# A nanobody against a Methanothrix oxidase-domain protein

The surface this nanobody covers is made of helices, neighbouring strands and the loops between them, with hydrophobic side chains lying among acidic and polar ones. It belongs to a pyridoxamine 5'-phosphate oxidase N-terminal domain-containing protein from an unclassified Methanothrix, and the sequence shown may be a single domain of it. Every complex here is a computer model, and every binding outcome is a prediction rather than a measurement.

Target: MTDDGKMYQFLNKEYISLETYKRSGKGVATPVWFVIDGDRIFIRSYANSGKVKRMRNNPNVRVAPSDALGRPHGLPIKGKAIRVDGDDEIHVSQLLYRKYGLMKMSFDLWGAIKQLDWAVFAIEI

Starting nanobody: DVQLQASGGGSVQAGGSLRLSCVASQNIFKFSVGGWYRQVPGSQRERVALIFFDFILYAGSVEGRFTISRDNAKNSIYLQMNNLKPEDSAVYYCRAQLVRSYWGQGTQVTVSS

Predicted structure:
Amino acid sequence: MTDDGKMYQFLNKEYISLETYKRSGKGVATPVWFVIDGDRIFIRSYANSGKVKRMRNNPNVRVAPSDALGRPHGLPIKGKAIRVDGDDEIHVSQLLYRKYGLMKMSFDLWGAIKQLDWAVFAIEI
Amino acid sequence: DVQLQASGGGSVQAGGSLRLSCVASQNIFKFSVGGWYRQVPGSQRERVALIFFDFILYAGSVEGRFTISRDNAKNSIYLQMNNLKPEDSAVYYCRAQLVRSYWGQGTQVTVSS
């Protein structure tokens, strides 16, 4: 599978299933928002969520396109999660805003009101 | 990394006005939730005002007296505080939340009766 082939299944998709792993090796899959920029996938999640803790401990993940309920619509692909910061956070936030619009605005306001921070990861496949 | 610097605090008599400024080292307020918070010693930090695109939210205790604004060209948000009361005395902090939260160091506001 070429690098272009790996990314093709994620084009024009609303969600991915992101599988992260506990220390036991057990996988936990959840639907997440994502954007594509070049040959990288970016996701955002609450900074204190279980998936963020798991990715910090084990950056290996599996991703597949999915519906909003997390049901995969393709074969999972292995990836490596890398936390991003600074200028990449701004760029990814703009891309998420362009893709998800008012829904992202609503979550951003909710997070700010509840004083919940986010984290952004790049998924390299 | 993004740094915020709050300024404009000081001492005023009740009924007076102050204008707080918060400047960011990068153009972050355009796409982030900007806000002002305040804290007195021994109490929890409380939200005073938020600004996010065209949406603005005020705490009830300051609505009608305080105005939050944003100037993206200067990477700044402001808090115009009018008709100040002694209970507005606090350290005021600015915040920007895009992904993580960035906080200013704070600026003291003291309102004497």
């Amino acid at each position: 599978m070429t690098d272009d082939g790996k990314m093709y299944q994620f084009l024009n998709k609303e969600y991915i299933s992101l599988e992260t792993y506990k220390r036991s090796g057990k996988g936990v899959a959840t639907p997440v928002w994502f954007v594509i920029d070049g040959d990288r996938i970016f996701i955002r999640s609450y900074a204190n969520s279980g998936k963020v803790k798991r990715m910090r401990n084990n950056p290996n993940v599996r991703v597949a396109p999915s519906d909003a309920l997390g049901r995969p619509h393709g074969l999972p692909i292995k990836g490596k999660a890398i936390r991003v910061d600074g200028d990449d956070e701004i760029h990814v936030s703009q891309l998420l805003y362009r893709k998800y619009g008012l829904m992202k605005m609503s979550f951003d306001l909710w997070g700010a009101i509840k004083q919940l921070d986010w984290a952004v990861f790049a998924i390299e496949i | 990394d993004v740094q915020l610097q709050a300024s404009g605090g000081g001492s005023v008599q009740a009924g007076g006005s102050l204008r707080l400024s918060c400047v960011a080292s990068q153009n972050i307020f355009k796409f982030s939730v900007g806000g002002w918070y305040r804290q007195v010693p021994g109490s929890q930090r409380e939200r005073v005002a938020l600004i996010f695109f065209d949406f603005i939210l005020y705490a009830g205790s300051v609505e009608g007296r305080f105005t939050i604004s944003r100037d993206n060209a200067k990477n700044s948000i402001y808090l115009q505080m009018n008709n100040l009361k002694p209970e507005d005395s606090a350290v005021y902090y600015c915040r920007a939340q895009l992904v993580r939260s960035y906080w200013g160091q704070g600026t003291q506001v003291t309102v004497s009766s």

Residues are numbered sequentially along each chain, not by an antibody scheme. All swaps are in the binder, mostly in its recognition loops, CDR1, CDR2 and CDR3. Each design is built on the running best and compared with it.

## CDR3 and the target's strands

Problem: What happens when the starting design takes L57M/V99A/S101D, in CDR2 and CDR3?

Solution: Computed binding goes down, so the start remains the running best. Binder M57 still rests on target I113, but A99 loses the backbone-to-backbone hydrogen bond with target W118, forming a backbone bond to target E89 instead. Binder S101 hydrogen-bonds to target D117, whereas D101 puts a negative charge beside that acid. Repulsion is a plausible cause, though no swap is isolated.

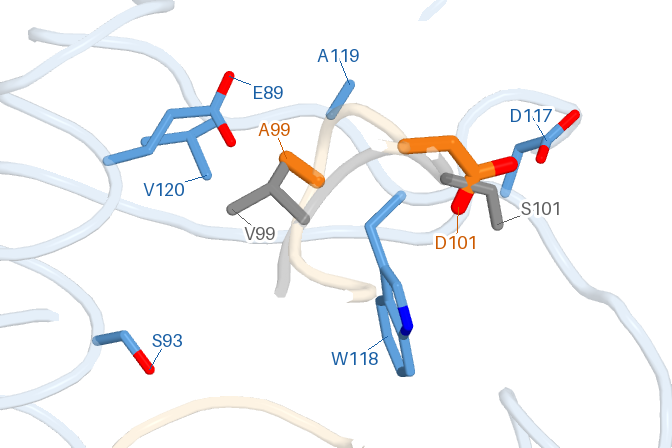
V99A and S101D near target E89, D117 and W118, with old side chains gray, new ones orange and target residues blue. In every panel, a dashed line is a polar contact in that particular model; the text counts only contacts that most of the models share.

Problem: How does R100I, in CDR3, fare?

Solution: Computed binding goes down sharply, and the swap is dropped. Binder R100 forms a salt bridge with target E89, which isoleucine cannot do. The new model settles on no reliable placement, so its contacts cannot be read.

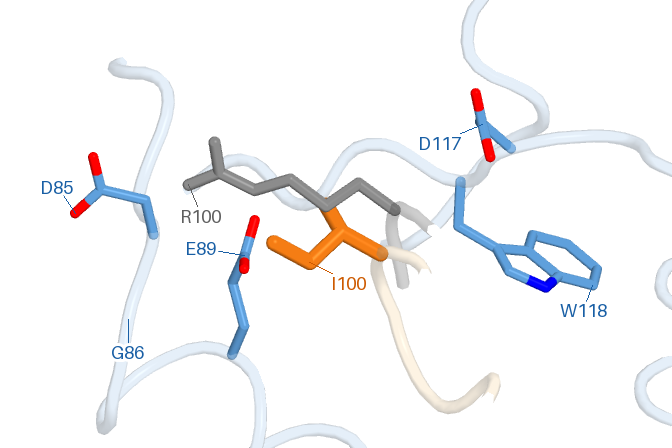
R100I beside target E89, D117 and W118.

Problem: What about a small polar residue there, R100S?

Solution: This is expected to hurt, though less than isoleucine, and is not kept. Serine replaces the salt bridge to target E89 with a hydrogen bond. At this stage, the acid seems to favor a positive partner over a neutral polar one, and either over a hydrocarbon.

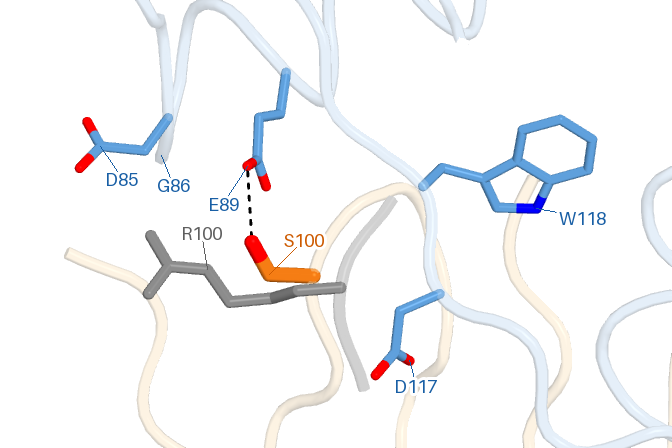
R100S beside target E89, D117 and W118.

Problem: What does V99F do in CDR3?

Solution: Computed binding goes up, and this becomes the running best. Like valine, binder F99 lies against target E89, W118 and V120 and pairs its backbone with W118. It gives up target A119 but reaches target R44, V92, S93 and L96. The ring probably fills a pocket between helix and strands that valine leaves partly empty.

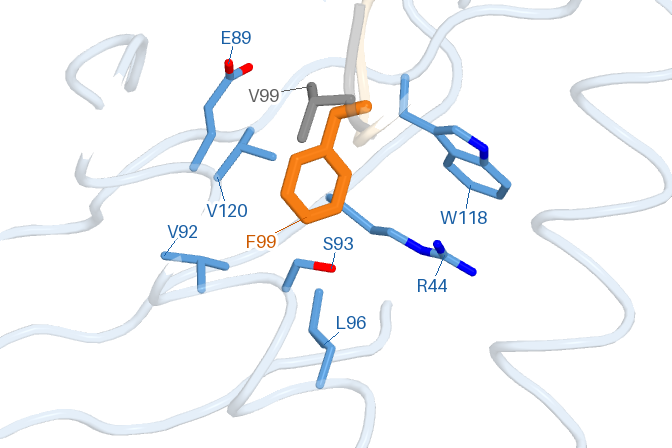
V99F among target R44, V92, L96, W118 and V120.

## CDR2 and its neighbouring loops

Problem: With F99 in place, what comes of F52L in CDR2?

Solution: The swap is expected to help and is carried forward. Leucine keeps phenylalanine's hydrophobic contacts with target M105 and L109 but leaves target D108. Elsewhere, binder F31 gains a backbone hydrogen bond to target S93, and binder R47 trades a hydrogen bond to target I113 for packing. A smaller side chain may let the binder seat better, but the contacts do not settle the reason.

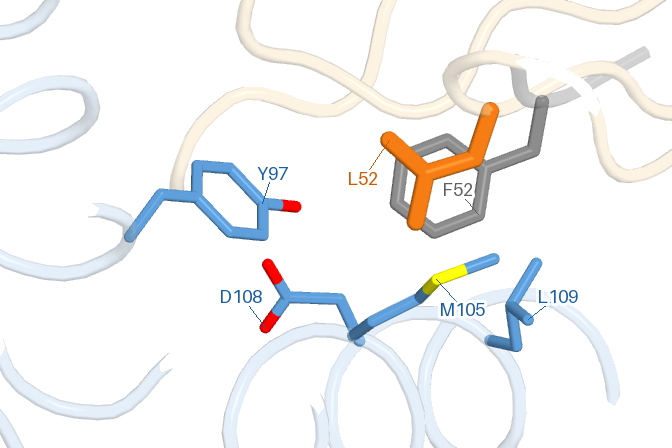
F52L near target M105, D108 and L109.

Problem: How does R100K in CDR3 compare?

Solution: Computed binding holds steady, and arginine stays. In the running best, binder R100 now only grazes target E89, D117 and W118, and lysine grazes the latter two. The charge is conserved, and with the earlier salt bridge already gone, there seems little to disturb.

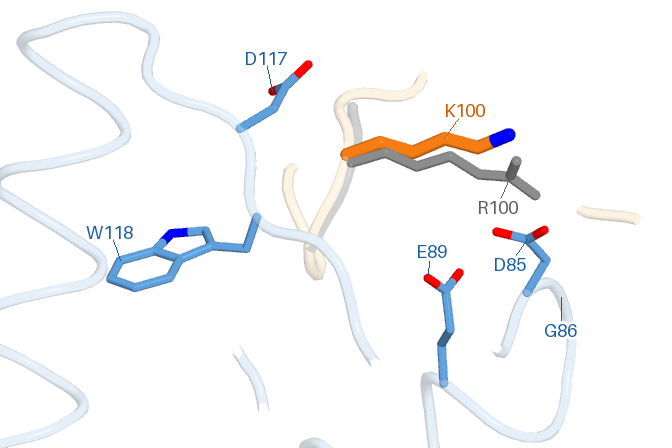
R100K near target E89, D117 and W118.

Problem: What follows from N27G/F53L/L98M, one swap in each loop?

Solution: Computed binding goes down steeply, and none is kept. Binder position 27 hardly meets the target either way, and M98 matches leucine's contacts with target E89, I90 and S93. Binder L53 keeps target M105 but loses target Y97, while binder Q26 leaves target I90. The lost aromatic contact is a suspect, but the swaps are not separated.

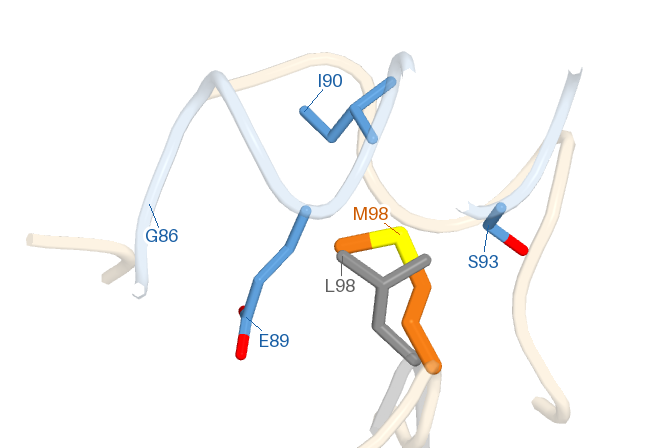
L98M against target E89, I90 and S93.

Problem: Does G34M, in CDR1, make a difference?

Solution: Computed binding is essentially unchanged, so glycine stays. Neither residue makes lasting contact with the target, which probably explains why the added bulk matters so little.

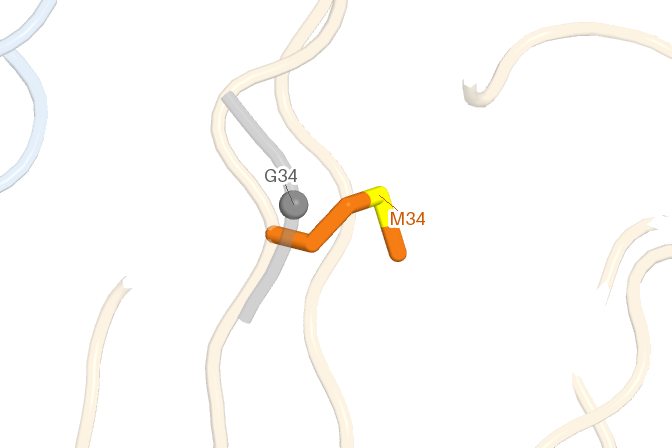
G34M, with no target residue close enough to draw.

Problem: What is the effect of L52R in CDR2?

Solution: It is expected to hurt badly, and leucine stays. Binder L52 sits on target M105 and L109, while the arginine design has no dependable bound pose. Burying a charge against these hydrophobic side chains is probably costly, even with target D108 nearby.

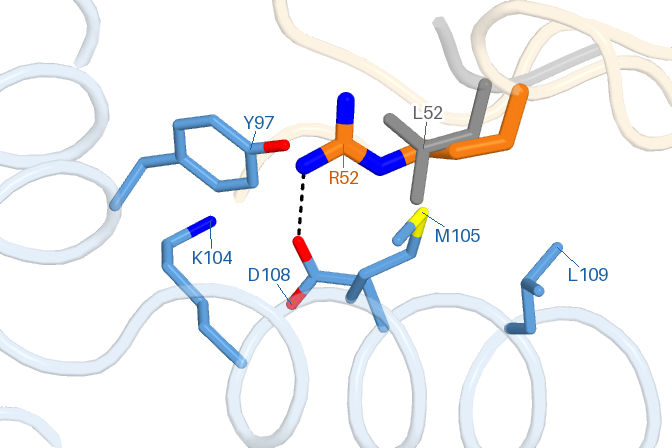
L52R near target M105, D108 and L109.

Problem: What happens next door with F53G?

Solution: Computed binding goes down, and the swap is discarded. Binder F53 covers target Y97 and M105, whereas glycine makes no stable contact. This single swap suggests that covering the patch matters, although glycine may also loosen the loop.

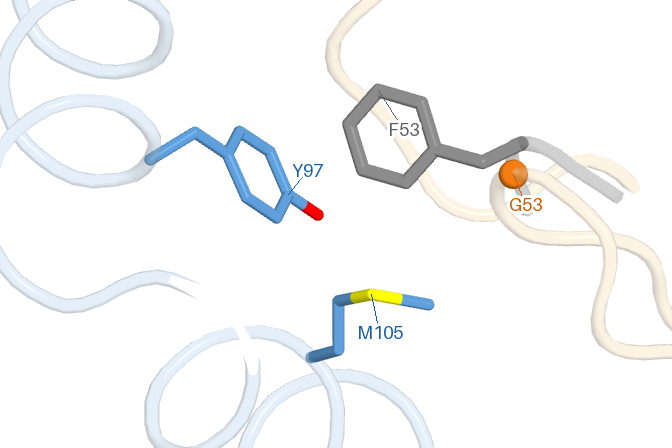
F53G beside target Y97 and M105.

## The three loops across the helical face

Problem: How does I28T/L98A/S101A, in CDR1 and CDR3, turn out?

Solution: Computed binding goes up, and all three swaps enter the running best. Binder T28, like isoleucine, only brushes target I90. A98 gives up leucine's packing on target E89, I90 and S93, and A101 gives up the hydrogen bond to target D117. Meanwhile, binder V2 settles on target G86 and I90, and binder F31 moves onto I90 and off target Y97. Smaller side chains may allow this reseating, but no single swap can be credited.

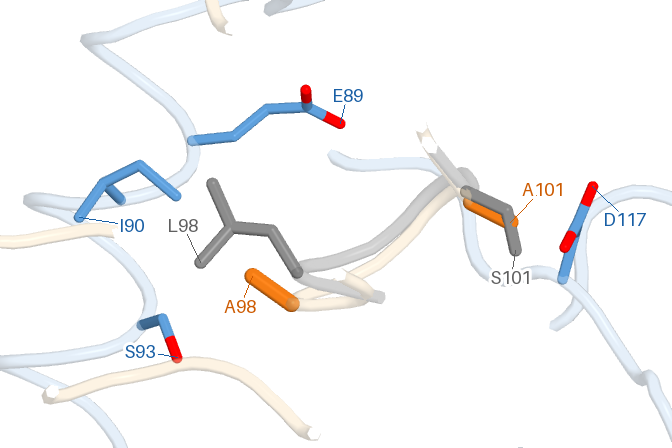
L98A and S101A near target E89, I90, S93 and D117.

Problem: What does V33I/L52F/F53L do across CDR1 and CDR2?

Solution: The combination is expected to hurt greatly and is set aside. Binder I33 adds target L109 to valine's contacts with D108 and A112, and L53 retains target Y97 and M105. Binder L52, which by now spans target Y97, M105 and L109, gives way to a phenylalanine touching only M105. Crowding between positions 33 and 52 is possible but unproven.

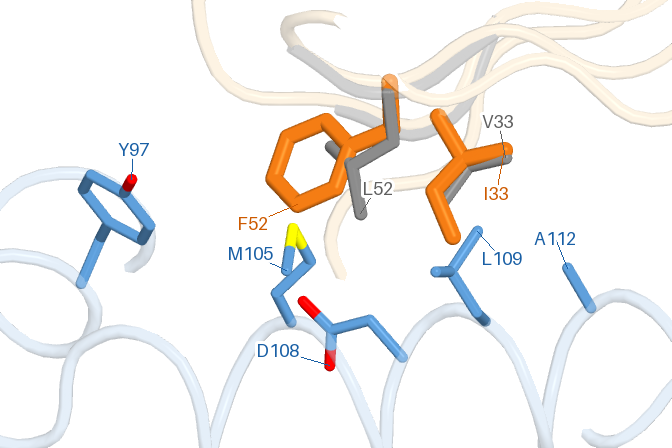
V33I and L52F near target Y97, M105, L109 and A112.

Problem: And F31D/V33I/F53L, in the same loops?

Solution: Computed binding goes down by a wide margin, leaving the running best in place. Binder D31 keeps target Q94 but loses phenylalanine's packing on target I90 and its backbone bond to target S93. Binder I33 matches valine's contacts, L53 loses target Y97, and V2 leaves target G86 and I90. Hydrophobic cover thins in several places, so the cause may be shared.

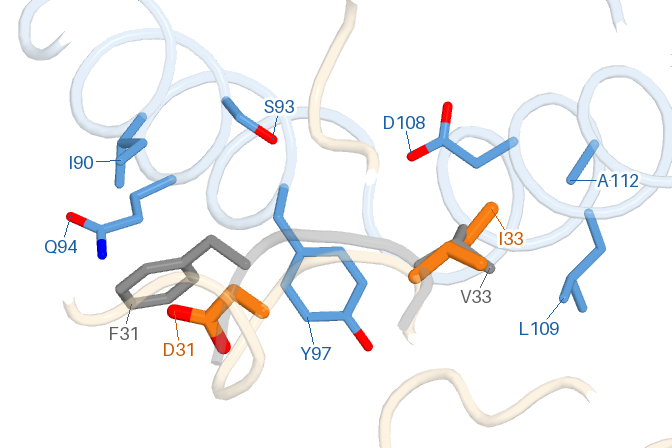
F31D and V33I near target I90, Q94, D108 and A112.

Problem: What if L52F/A98L/A101S restores three starting residues?

Solution: Computed binding goes down heavily, and the reversal is not kept. Binder F52 adds target D108, L98 lies on target E89 and I90, and S101 hydrogen-bonds to target D117 again. These gains do not explain the result, and they show that a longer list of contacts need not mean a better predicted fit.

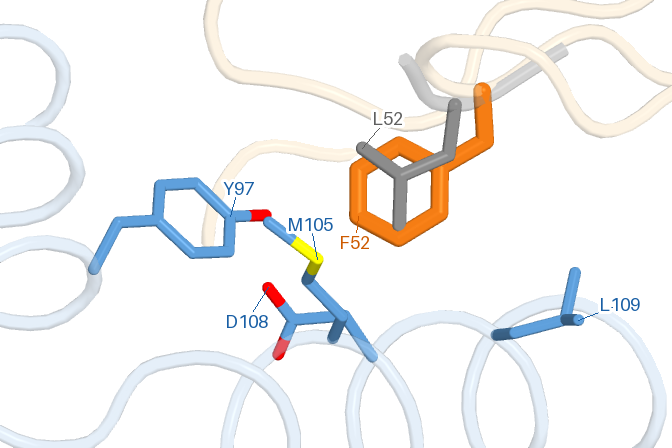
L52F near target Y97, M105, D108 and L109.

## CDR2 over target M105

Problem: What does a larger ring, F53W, bring?

Solution: It is expected neither to help nor to hurt, so phenylalanine stays. Tryptophan covers the same target Y97 and M105, and binder F31 regains contact with Y97. Either aromatic seems adequate here.

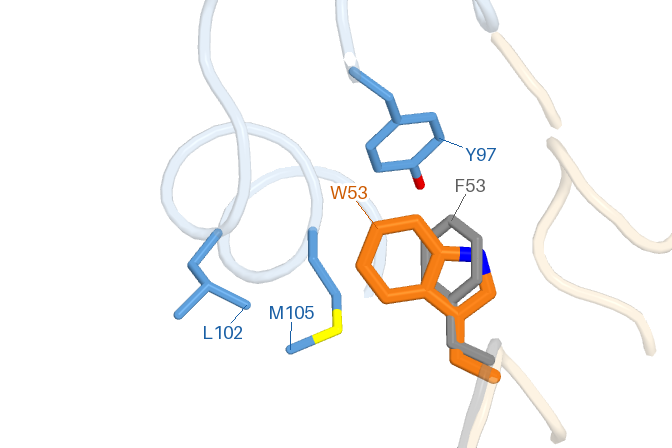
F53W near target Y97, L102 and M105.

Problem: How does F55Y, further along CDR2, perform?

Solution: Computed binding stays about level, and the swap is not adopted. Both rings lie on target M105 and L109, and the added hydroxyl finds no evident hydrogen-bond partner on the target.

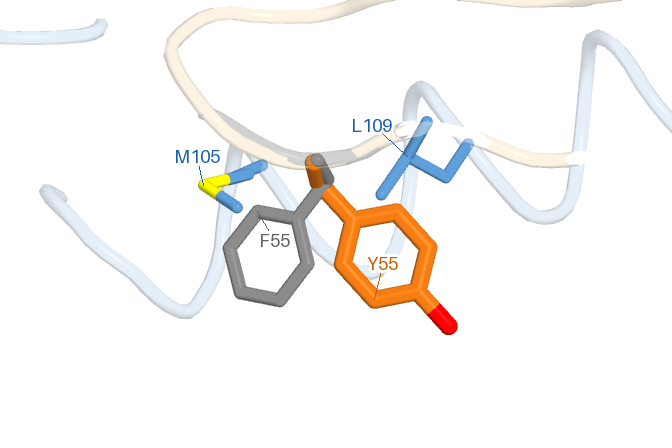
F55Y against target M105 and L109.

Problem: What results from S32N/L52R/F53N, in CDR1 and CDR2?

Solution: These swaps are expected to hurt severely, and none is retained. Binder S32 only skims target I90, but L52 and F53 cover target Y97 and M105. The new design cannot be placed with confidence. That echoes L52R alone, so the separate effects of the asparagines are unknown.

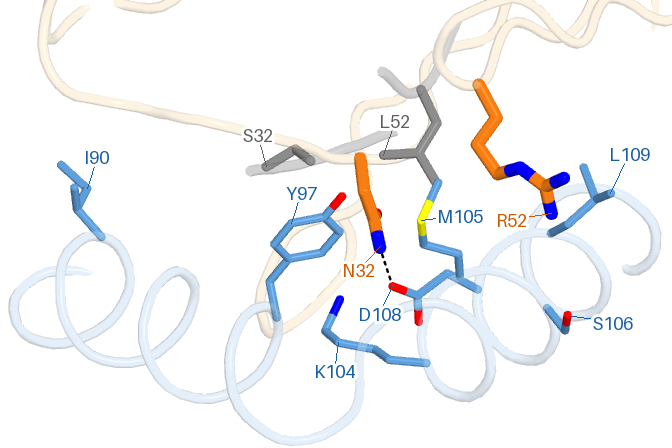
L52R and S32N near target I90, Y97, M105 and L109.

## CDR1 beside target I90 and Q94

Problem: What does F31D do on its own?

Solution: Computed binding goes down, and phenylalanine stays. Aspartate hydrogen-bonds to target Q94 but loses the packing on target I90 and the backbone bond to target S93. Binder V2 also leaves target G86 and I90. New polar contacts, including binder Q26 with target D87, apparently fail to make up for the lost hydrophobic cover.

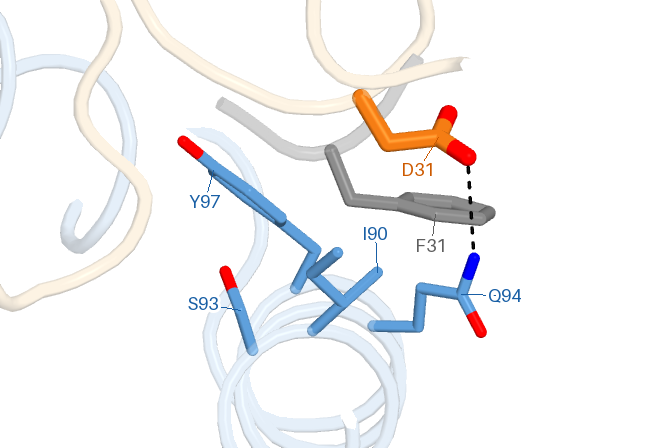
F31D near target I90, S93 and Q94.

Problem: How does the uncharged F31Q compare with the running best?

Solution: It too is expected to hurt and is not kept. Glutamine preserves the packing on target I90 and Q94 and the backbone bond to S93. However, binder V2, F55 and L57 lose target I90, L109 and I113, respectively. Taken with F31D, this suggests that the ring helps position the binder in a way these polar side chains do not.

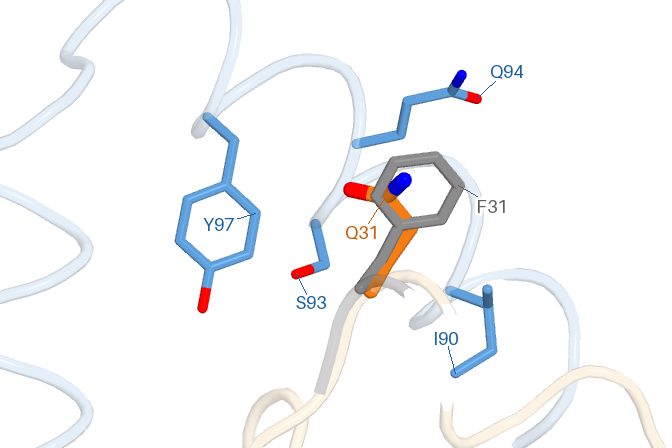
F31Q near target I90, S93 and Q94.

## The whole interface

The overall best design carries I28T/F52L/L98A/V99F/S101A. Its computed binding is far above that of the start, and its interface is modelled with confidence.

Final nanobody: DVQLQASGGGSVQAGGSLRLSCVASQNTFKFSVGGWYRQVPGSQRERVALILFDFILYAGSVEGRFTISRDNAKNSIYLQMNNLKPEDSAVYYCRAQAFRAYWGQGTQVTVSS

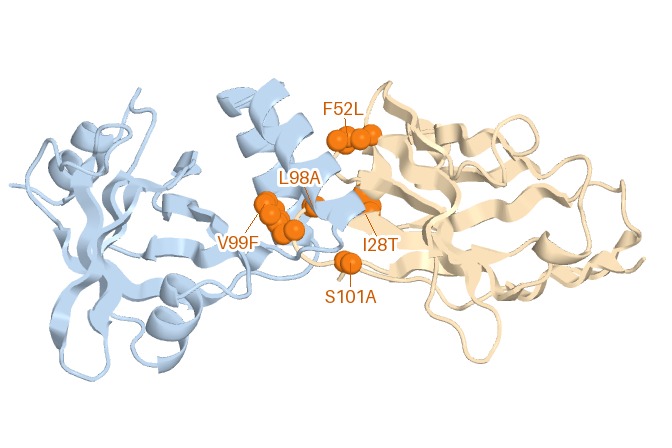
The final complex, with the target pale blue, the binder pale orange and side chains that differ from the start as orange spheres.

The predictions favor a binder anchored by hydrophobic side chains. Phenylalanine at binder position 99 suits the pocket lined by target V92, L96, W118 and V120, with its backbone paired to W118. Over target Y97, M105 and L109, they favor leucine at binder 52 and aromatics at 53 and 55, where tryptophan and tyrosine, respectively, do about as well as phenylalanine. Binder 31 does best as phenylalanine against target I90 and Q94.

Around these anchors, the modelled binder places V2 on target G86 and I90, V33 on target D108 and A112, and R47 and L57 on target I113. Binder Q97 hydrogen-bonds to target L116 and D117, and binder Y102 to target G86 and E89. Small residues at binder 28, 98 and 101 are favored as a group, and either arginine or lysine serves at 100.

The predictions argue against arginine at binder 52, glycine at 53, aspartate or glutamine at 31 and, at least in the starting design, removing the charge at 100. More tentatively, they also disfavor an acid facing target D117 and leucine at binder 53, both seen only alongside other swaps.